Researcher: A tryptophan sits in a helix at this site on the LysM peptidoglycan-binding protein of Bifidobacterium, near two arginines.

The target: MLRRVVMLLCAGALVWSGWNVAMPHRAESATGAIPVVNYTVQPGDTLWSYARQVTPRGASVTDTVDELMELNNFESASLQPGQTILVPERA

The starting minibinder: SRRRRFERFAERAEEQLEEIRERVEELEELAEETGDEEAVAPAKDALYDRQDAIEFQYFEEYLAANQ

Modelled complex:
Amino acid sequence: MLRRVVMLLCAGALVWSGWNVAMPHRAESATGAIPVVNYTVQPGDTLWSYARQVTPRGASVTDTVDELMELNNFESASLQPGQTILVPERA
Amino acid sequence: SRRRRFERFAERAEEQLEEIRERVEELEELAEETGDEEAVAPAKDALYDRQDAIEFQYFEEYLAANQ
């Protein structure tokens, strides 16, 4: 019983993230949406590490850090384990 | 005082990043003119490694200065 509730909650989060990446919903038909992935911050993760992961070689990682802070309305660049962060997928 | 040190560090970092950007552009123009991308690839990779290192240190100094 409890496992099904947890699985539904997890499936909902995965569908939201995966659906926004692969197929625009009616809620996102306004503009060419950039797919975003929803991560749960793990111990050892930093805003830099998320930014580095999606920044092409040679591009500015610090610019990406600023974009992540703006997208997530973060007041601080420090992340806490268990915190949620939206990261836009790049080419 | 810590903020003042960060601001001086940030200024030097910005200058170094600008120099790196210019060197990469020179290497890319050279590769285009000669058709020899292999010749410039190691130099470009070294510059990109330096860029990442400078930006990472900038991020860590920013965190220390602001929280």
């Amino acid at each position: 019983m409890l496992r099904r509730v947890v699985m539904l909650l997890c499936a909902g989060a995965l569908v939201w993230s995966g659906w926004n990446v692969a197929m625009p919903h009616r809620a996102e038909s306004a503009t060419g949406a950039i797919p975003v992935v929803n991560y749960t911050v793990q111990p050892g993760d930093t805003l830099w590490s998320y930014a580095r992961q999606v920044t092409p070689r040679g591009a500015s990682v610090t610019d990406t850090v600023d974009e992540l802070m703006e997208l997530n309305n973060f007041e601080s660049a420090s992340l806490q384990p268990g915190q949620t962060i939206l990261v836009p997928e790049r080419a | 005082s810590r903020r003042r040190r960060f601001e001086r560090f940030a200024e030097r970092a910005e200058e170094q990043l600008e120099e790196i950007r210019e060197r990469v552009e020179e290497l890319e123009e050279l590769a285009e003119e000669t058709g020899d991308e292999e010749a410039v690839a190691p130099a470009k990779d070294a510059l990109y490694d330096r860029q990442d290192a400078i930006e990472f240190q900038y991020f860590e100094e920013y965190l220390a200065a602001n929280q």

How do they meet?

Modeller: The binder's second helix lies against the target's Trp48 and the loop from Arg57 to Ser60. Every structure and binding outcome here is a prediction, with no measured affinity behind it.

Researcher: What about serine in place of the binder's Glu55, with isoleucine in place of Leu63?

Modeller: Glu55 lies against the target's Trp48 and hydrogen-bonds to Ser60, Thr62 and the Val61 backbone; Leu63 touches target Ala77. The mutant underperforms the starting design in silico. Its placement is uncertain. Serine is probably too short for those bonds, though either change could be responsible.

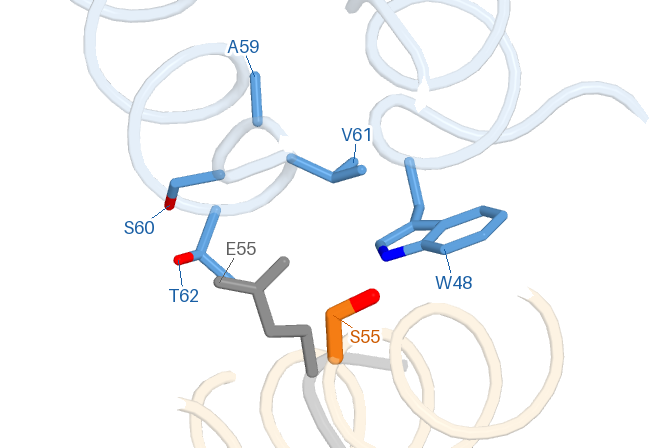
Serine in place of Glu55 near target Trp48, Ser60 and Thr62, with old side chain gray, new orange and target blue. In every panel, a dashed line is a polar contact in that particular model; the text counts only contacts that most of the models share.

Researcher: Leucine in place of Gln51?

Modeller: Gln51 hydrogen-bonds to the target backbone at Gly58 and Ala59. Predicted affinity falls. No reliable arrangement emerges, plausibly because leucine's side chain cannot make those bonds.

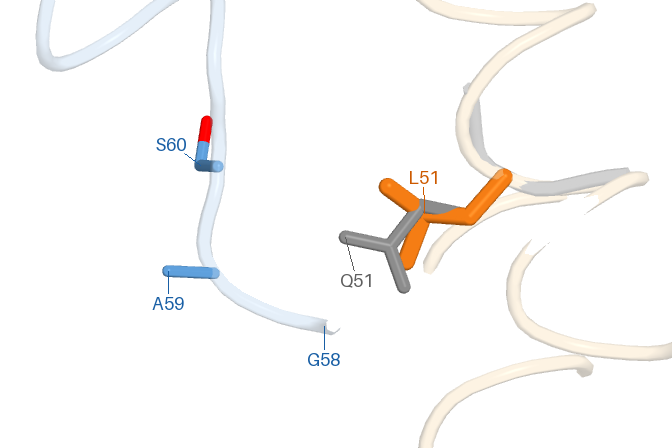
Leucine in place of Gln51, beside target Gly58 and Ala59.

Researcher: Glutamine in place of Asp45, and tyrosine in place of Phe56?

Modeller: Asp45 holds target Arg57 through a salt bridge and a backbone hydrogen bond; Phe56 rests on target Trp48. The mutant scores far below the incumbent, our best design so far, and its docking is unresolved. Losing the charge may matter, but the changes are confounded.

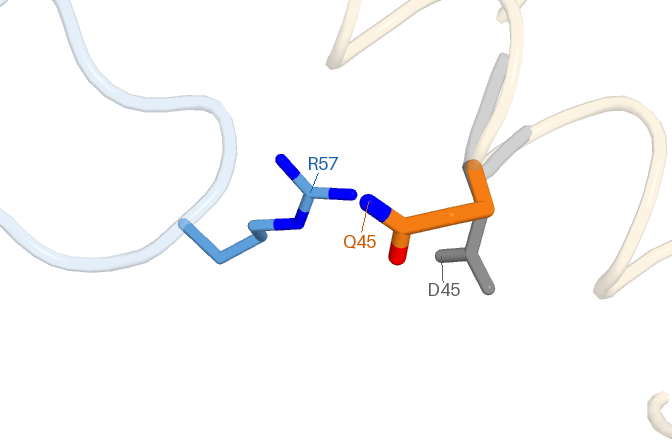
Glutamine in place of Asp45, beside target Arg57.

Researcher: Leucine in place of Glu55, alone?

Modeller: Replacing this partner of the target's Trp48, Ser60, Val61 and Thr62 is predicted to impair binding severely. The complex is ill-defined. Leucine offers packing without side-chain hydrogen bonds, suggesting the polar tip matters.

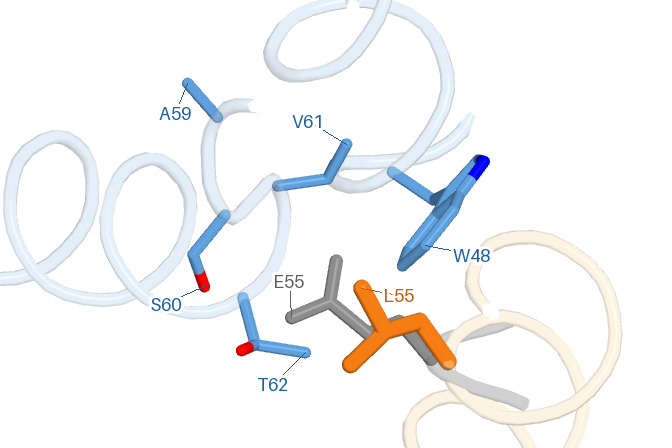
Leucine in place of Glu55, near target Trp48, Ser60 and Val61.

Researcher: Glutamate in place of Tyr62?

Modeller: Tyr62 leans on target Ala77. Predicted affinity rises, and this mutant becomes the incumbent. Glu62 makes no lasting contact, the binder's Phe59 now reaches Ala77, and Glu55 loses target Thr62. Removing the ring may let the helix settle differently, though the contacts do not clearly explain the gain.

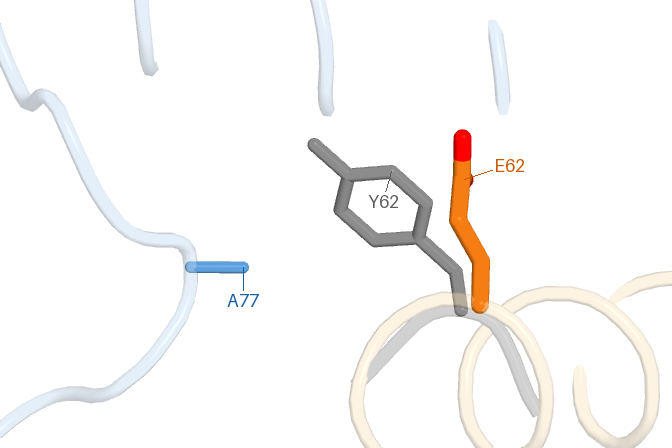
Glutamate in place of Tyr62, near target Ala77.

Researcher: Serine in place of Asp52, plus tryptophan in place of Leu63?

Modeller: Asp52 forms salt bridges with target Arg52 and Arg57, while Leu63 meets Ala77. The pair underperforms badly in silico, with no dependable binding geometry. Lost charge, added bulk or both could be responsible.

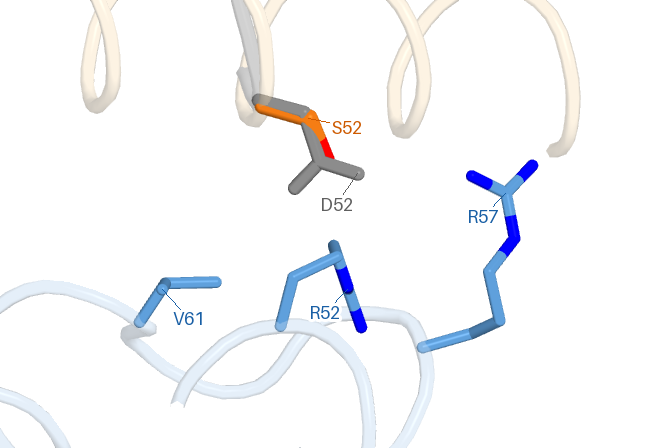
Serine in place of Asp52, near target Arg52 and Arg57.

Researcher: Tryptophan in place of Phe59, with alanine in place of Leu63?

Modeller: Phe59 nestles among the target's Leu47, Trp48, Val65 and Ala77, the last shared with Leu63. This scores below the incumbent. Trp59 touches only target Thr46 and Trp48, Ala63 loses contact, and Asp52 releases Arg57. The larger ring may fit poorly, but trimming leucine also costs packing.

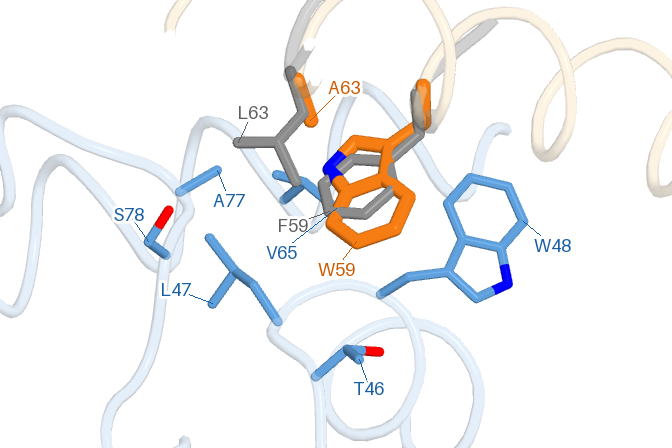
Tryptophan in place of Phe59 and alanine in place of Leu63, near target Thr46, Trp48 and Ala77.

Researcher: Alanine in place of Asp49, and glutamine in place of Glu55?

Modeller: Asp49 pairs with target Arg57; Glu55 touches Trp48 and bonds to Ser60 and Val61. Predicted affinity falls steeply, and the binder's position is unclear. Both changes remove negative charge near an arginine-bearing surface, a plausible shared cause.

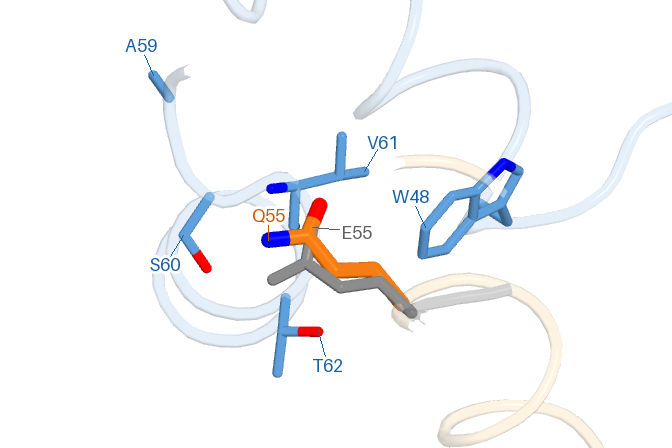
Glutamine in place of Glu55, near target Trp48, Ser60 and Val61.

Researcher: Tyrosine in place of Asp52?

Modeller: Asp52 bridges both target arginines. The change is predicted to impair binding. Tyr52 lies against Arg52, and the binder's Tyr58 picks up target Thr62, but packing apparently cannot repay two lost salt bridges.

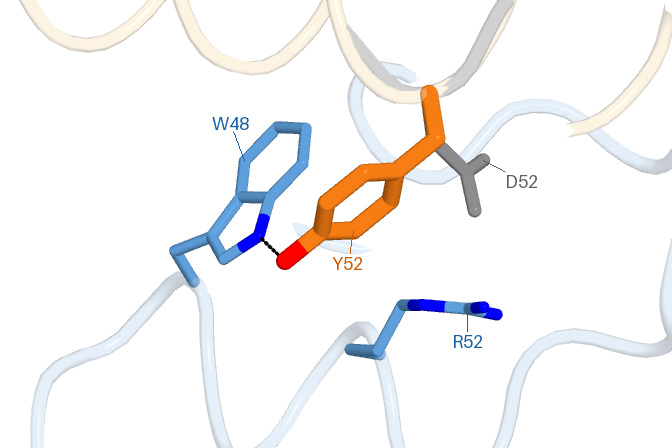
Tyrosine in place of Asp52, near target Trp48 and Arg52.

Researcher: Tyrosine in place of Gln51, with glutamine in place of Asp52?

Modeller: Gln51 now bonds to the target's Gly58 backbone, and Asp52 to both arginines. The mutant scores well below the incumbent and lacks a trustworthy pose. Glutamine cannot form salt bridges, and tyrosine may crowd the loop; their effects are inseparable here.

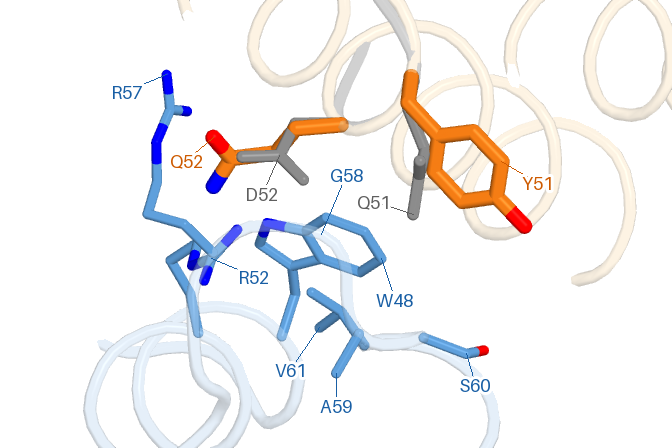
Tyrosine in place of Gln51 and glutamine in place of Asp52, near target Arg52, Arg57 and Gly58.

Researcher: Asparagine in place of Gln51, and leucine in place of Phe56?

Modeller: The old residues contact target Gly58 and Trp48, respectively. Predicted affinity is about level, so the incumbent stays. Leu56 still meets Trp48, while Asn51 has no stable partner. The Gly58 bond thus seems dispensable here, so the earlier Leu51 result may owe more to placing a greasy group beside polar backbone.

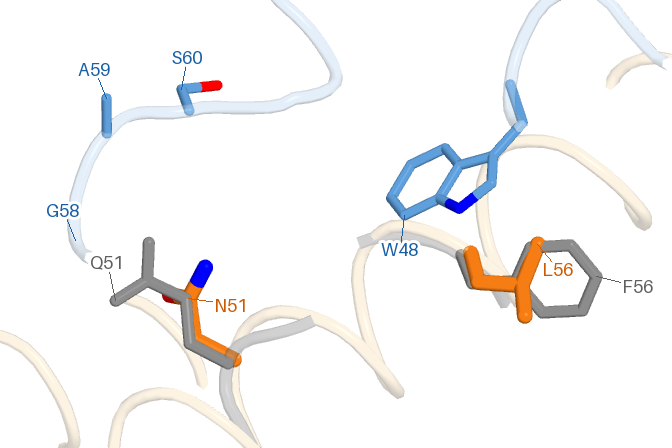
Asparagine in place of Gln51 and leucine in place of Phe56, near target Gly58 and Trp48.

Researcher: Histidine in place of Phe56?

Modeller: Phe56 touches only target Trp48. The mutant roughly ties the incumbent in silico and is not adopted. His56 keeps that contact, suggesting a smaller, more polar ring suffices.

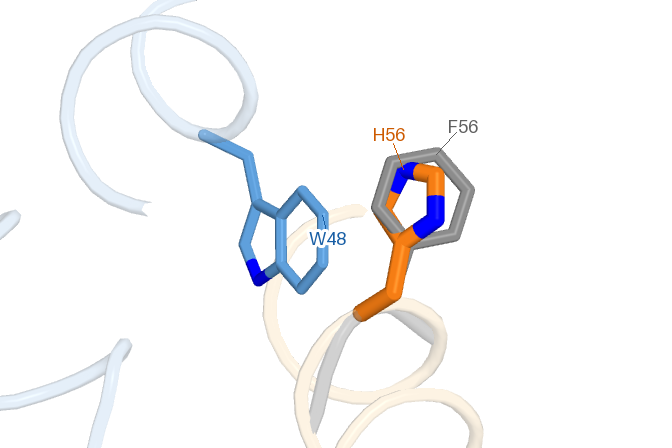
Histidine in place of Phe56, beside target Trp48.

Researcher: Glutamate in place of Asp52, together with histidine in place of Phe56?

Modeller: Asp52 pairs with the two target arginines, and Phe56 with Trp48. This mutant outperforms the incumbent in silico, and both changes carry forward. His56 stays on Trp48; Glu52 packs along Arg52 and keeps that salt bridge, though not the one to Arg57. Since histidine alone is neutral, glutamate probably supplies the gain, adding reach while retaining charge.

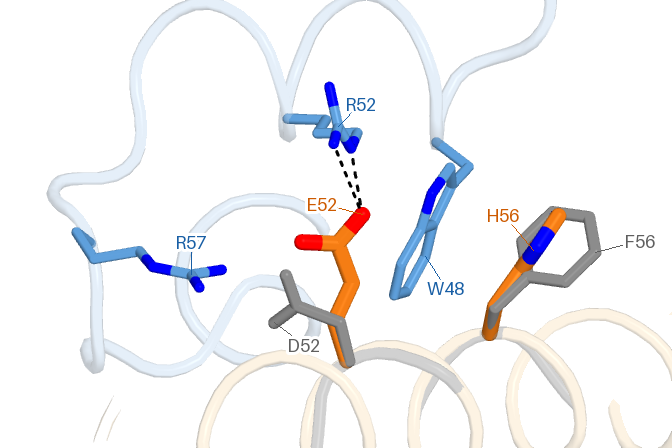
Glutamate in place of Asp52 and histidine in place of Phe56, near target Trp48, Arg52 and Arg57.

Researcher: Glutamine in place of Glu14, and glutamate in place of Phe59?

Modeller: Glu14, in the first helix, has no regular target partner; Phe59 covers the target's Leu47, Trp48, Val65 and Ala77. Predicted affinity falls sharply, leaving no convincing complex. A charge on that hydrophobic patch is the likelier cause, though it is not isolated.

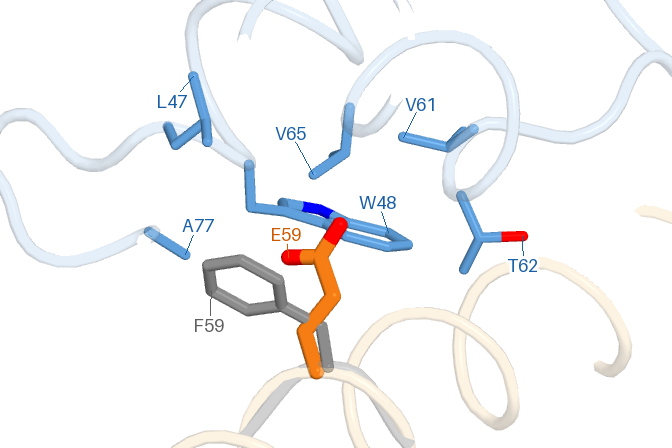
Glutamate in place of Phe59, near target Leu47, Trp48 and Val65.

Researcher: Glutamate in place of Asp45, with phenylalanine in place of Ala65?

Modeller: Asp45 grips target Arg57, while Ala65 makes no consistent contact. The pair is predicted to improve binding greatly, giving a new incumbent. Glu45 keeps the salt bridge and backbone hydrogen bond, Phe65 stays clear of the target, and Glu52 gains a bridge to Arg57. The acids may now surround that arginine better, but neither change can be credited alone.

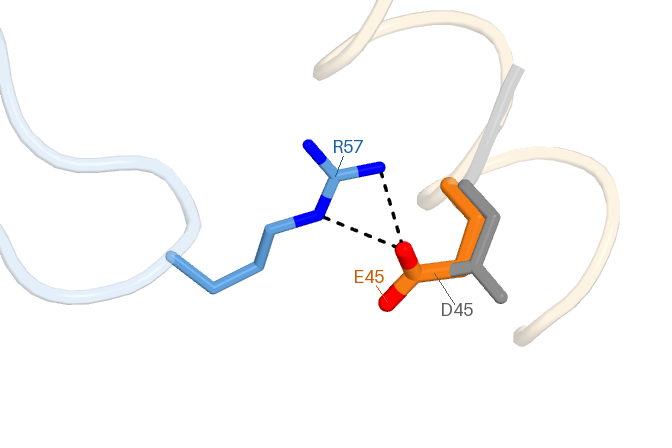
Glutamate in place of Asp45, beside target Arg57.

Researcher: Arginine in place of Gln51, and isoleucine in place of Phe59?

Modeller: Gln51 bonds to the target's Gly58 and Ala59 backbone, and Phe59 fills the hydrophobic patch. The mutant scores far below the incumbent, with its orientation in doubt. The new arginine may repel target Arg57, and isoleucine may cover the patch poorly.

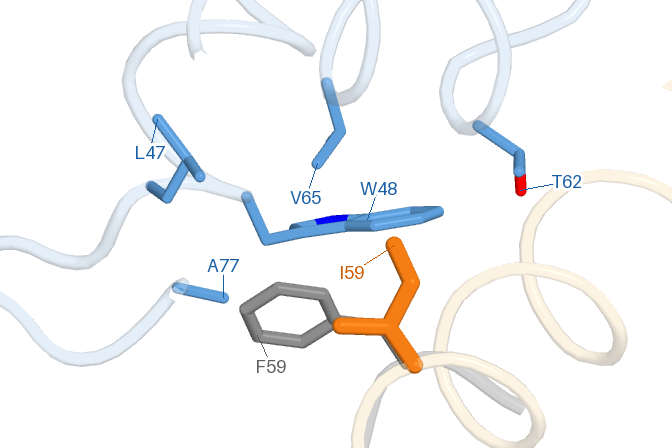
Isoleucine in place of Phe59, near target Leu47, Trp48 and Val65.

Researcher: Glutamine in place of Leu63?

Modeller: Leu63 now rests against target Ala77 and Ser78. In silico, the mutant underperforms by a wide margin. Gln63 retains only Ala77, and the binder's Phe59 loses target Val65. Leucine's nonpolar bulk probably helps seat the neighbouring ring.

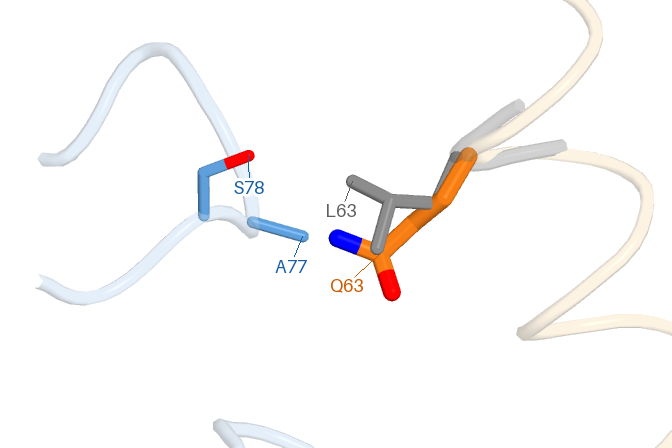
Glutamine in place of Leu63, near target Ala77 and Ser78.

Researcher: Lysine in place of Gln51, with aspartate in place of Phe59?

Modeller: These replace the binder's links to the target's Gly58 and Ala59 and to its hydrophobic patch. Predicted affinity falls heavily, and no credible docking remains. Lysine near the arginines and aspartate against nonpolar side chains could each be costly.

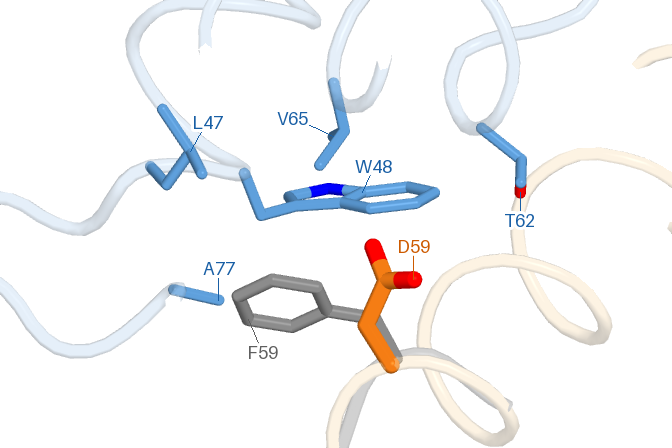
Aspartate in place of Phe59, near target Leu47, Trp48 and Val65.

Researcher: Which design comes out best?

Modeller: The one carrying Glu45, Glu52, His56, Glu62 and Phe65. It scores far above the start, with a confidently predicted interface.

Its sequence: SRRRRFERFAERAEEQLEEIRERVEELEELAEETGDEEAVAPAKEALYDRQEAIEHQYFEEELAFNQ

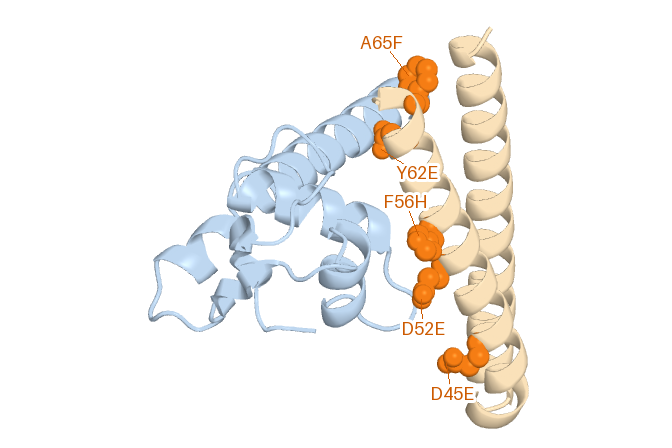
The final complex, target pale blue and binder pale orange, with side chains that differ from the start as orange spheres.

Researcher: What does this target want from a binder?

Modeller: The predictions favor acids at binder positions 45, 49 and 52 facing the target's Arg57 and Arg52, with glutamate at 45 and 52 in the best design. The binder's Tyr48, never varied, packs against target Arg57 and Gly58. Glu55 supplies hydrogen bonds to target Ser60 and the Val61 backbone, and a modest neutral amide suits position 51.

Phe59 and Leu63 provide the nonpolar contact across the target's Leu47, Trp48, Val65, Ala77 and Ser78. Position 56 is more forgiving, meeting Trp48 as phenylalanine, histidine or leucine, and 62 fares better as glutamate than tyrosine.

The predictions argue against neutralizing the interface acids, putting leucine at 51 or 55, or making 63 polar. On evidence from paired changes only, they also disfavor bulky or basic residues at 51 and charged or reshaped side chains at 59.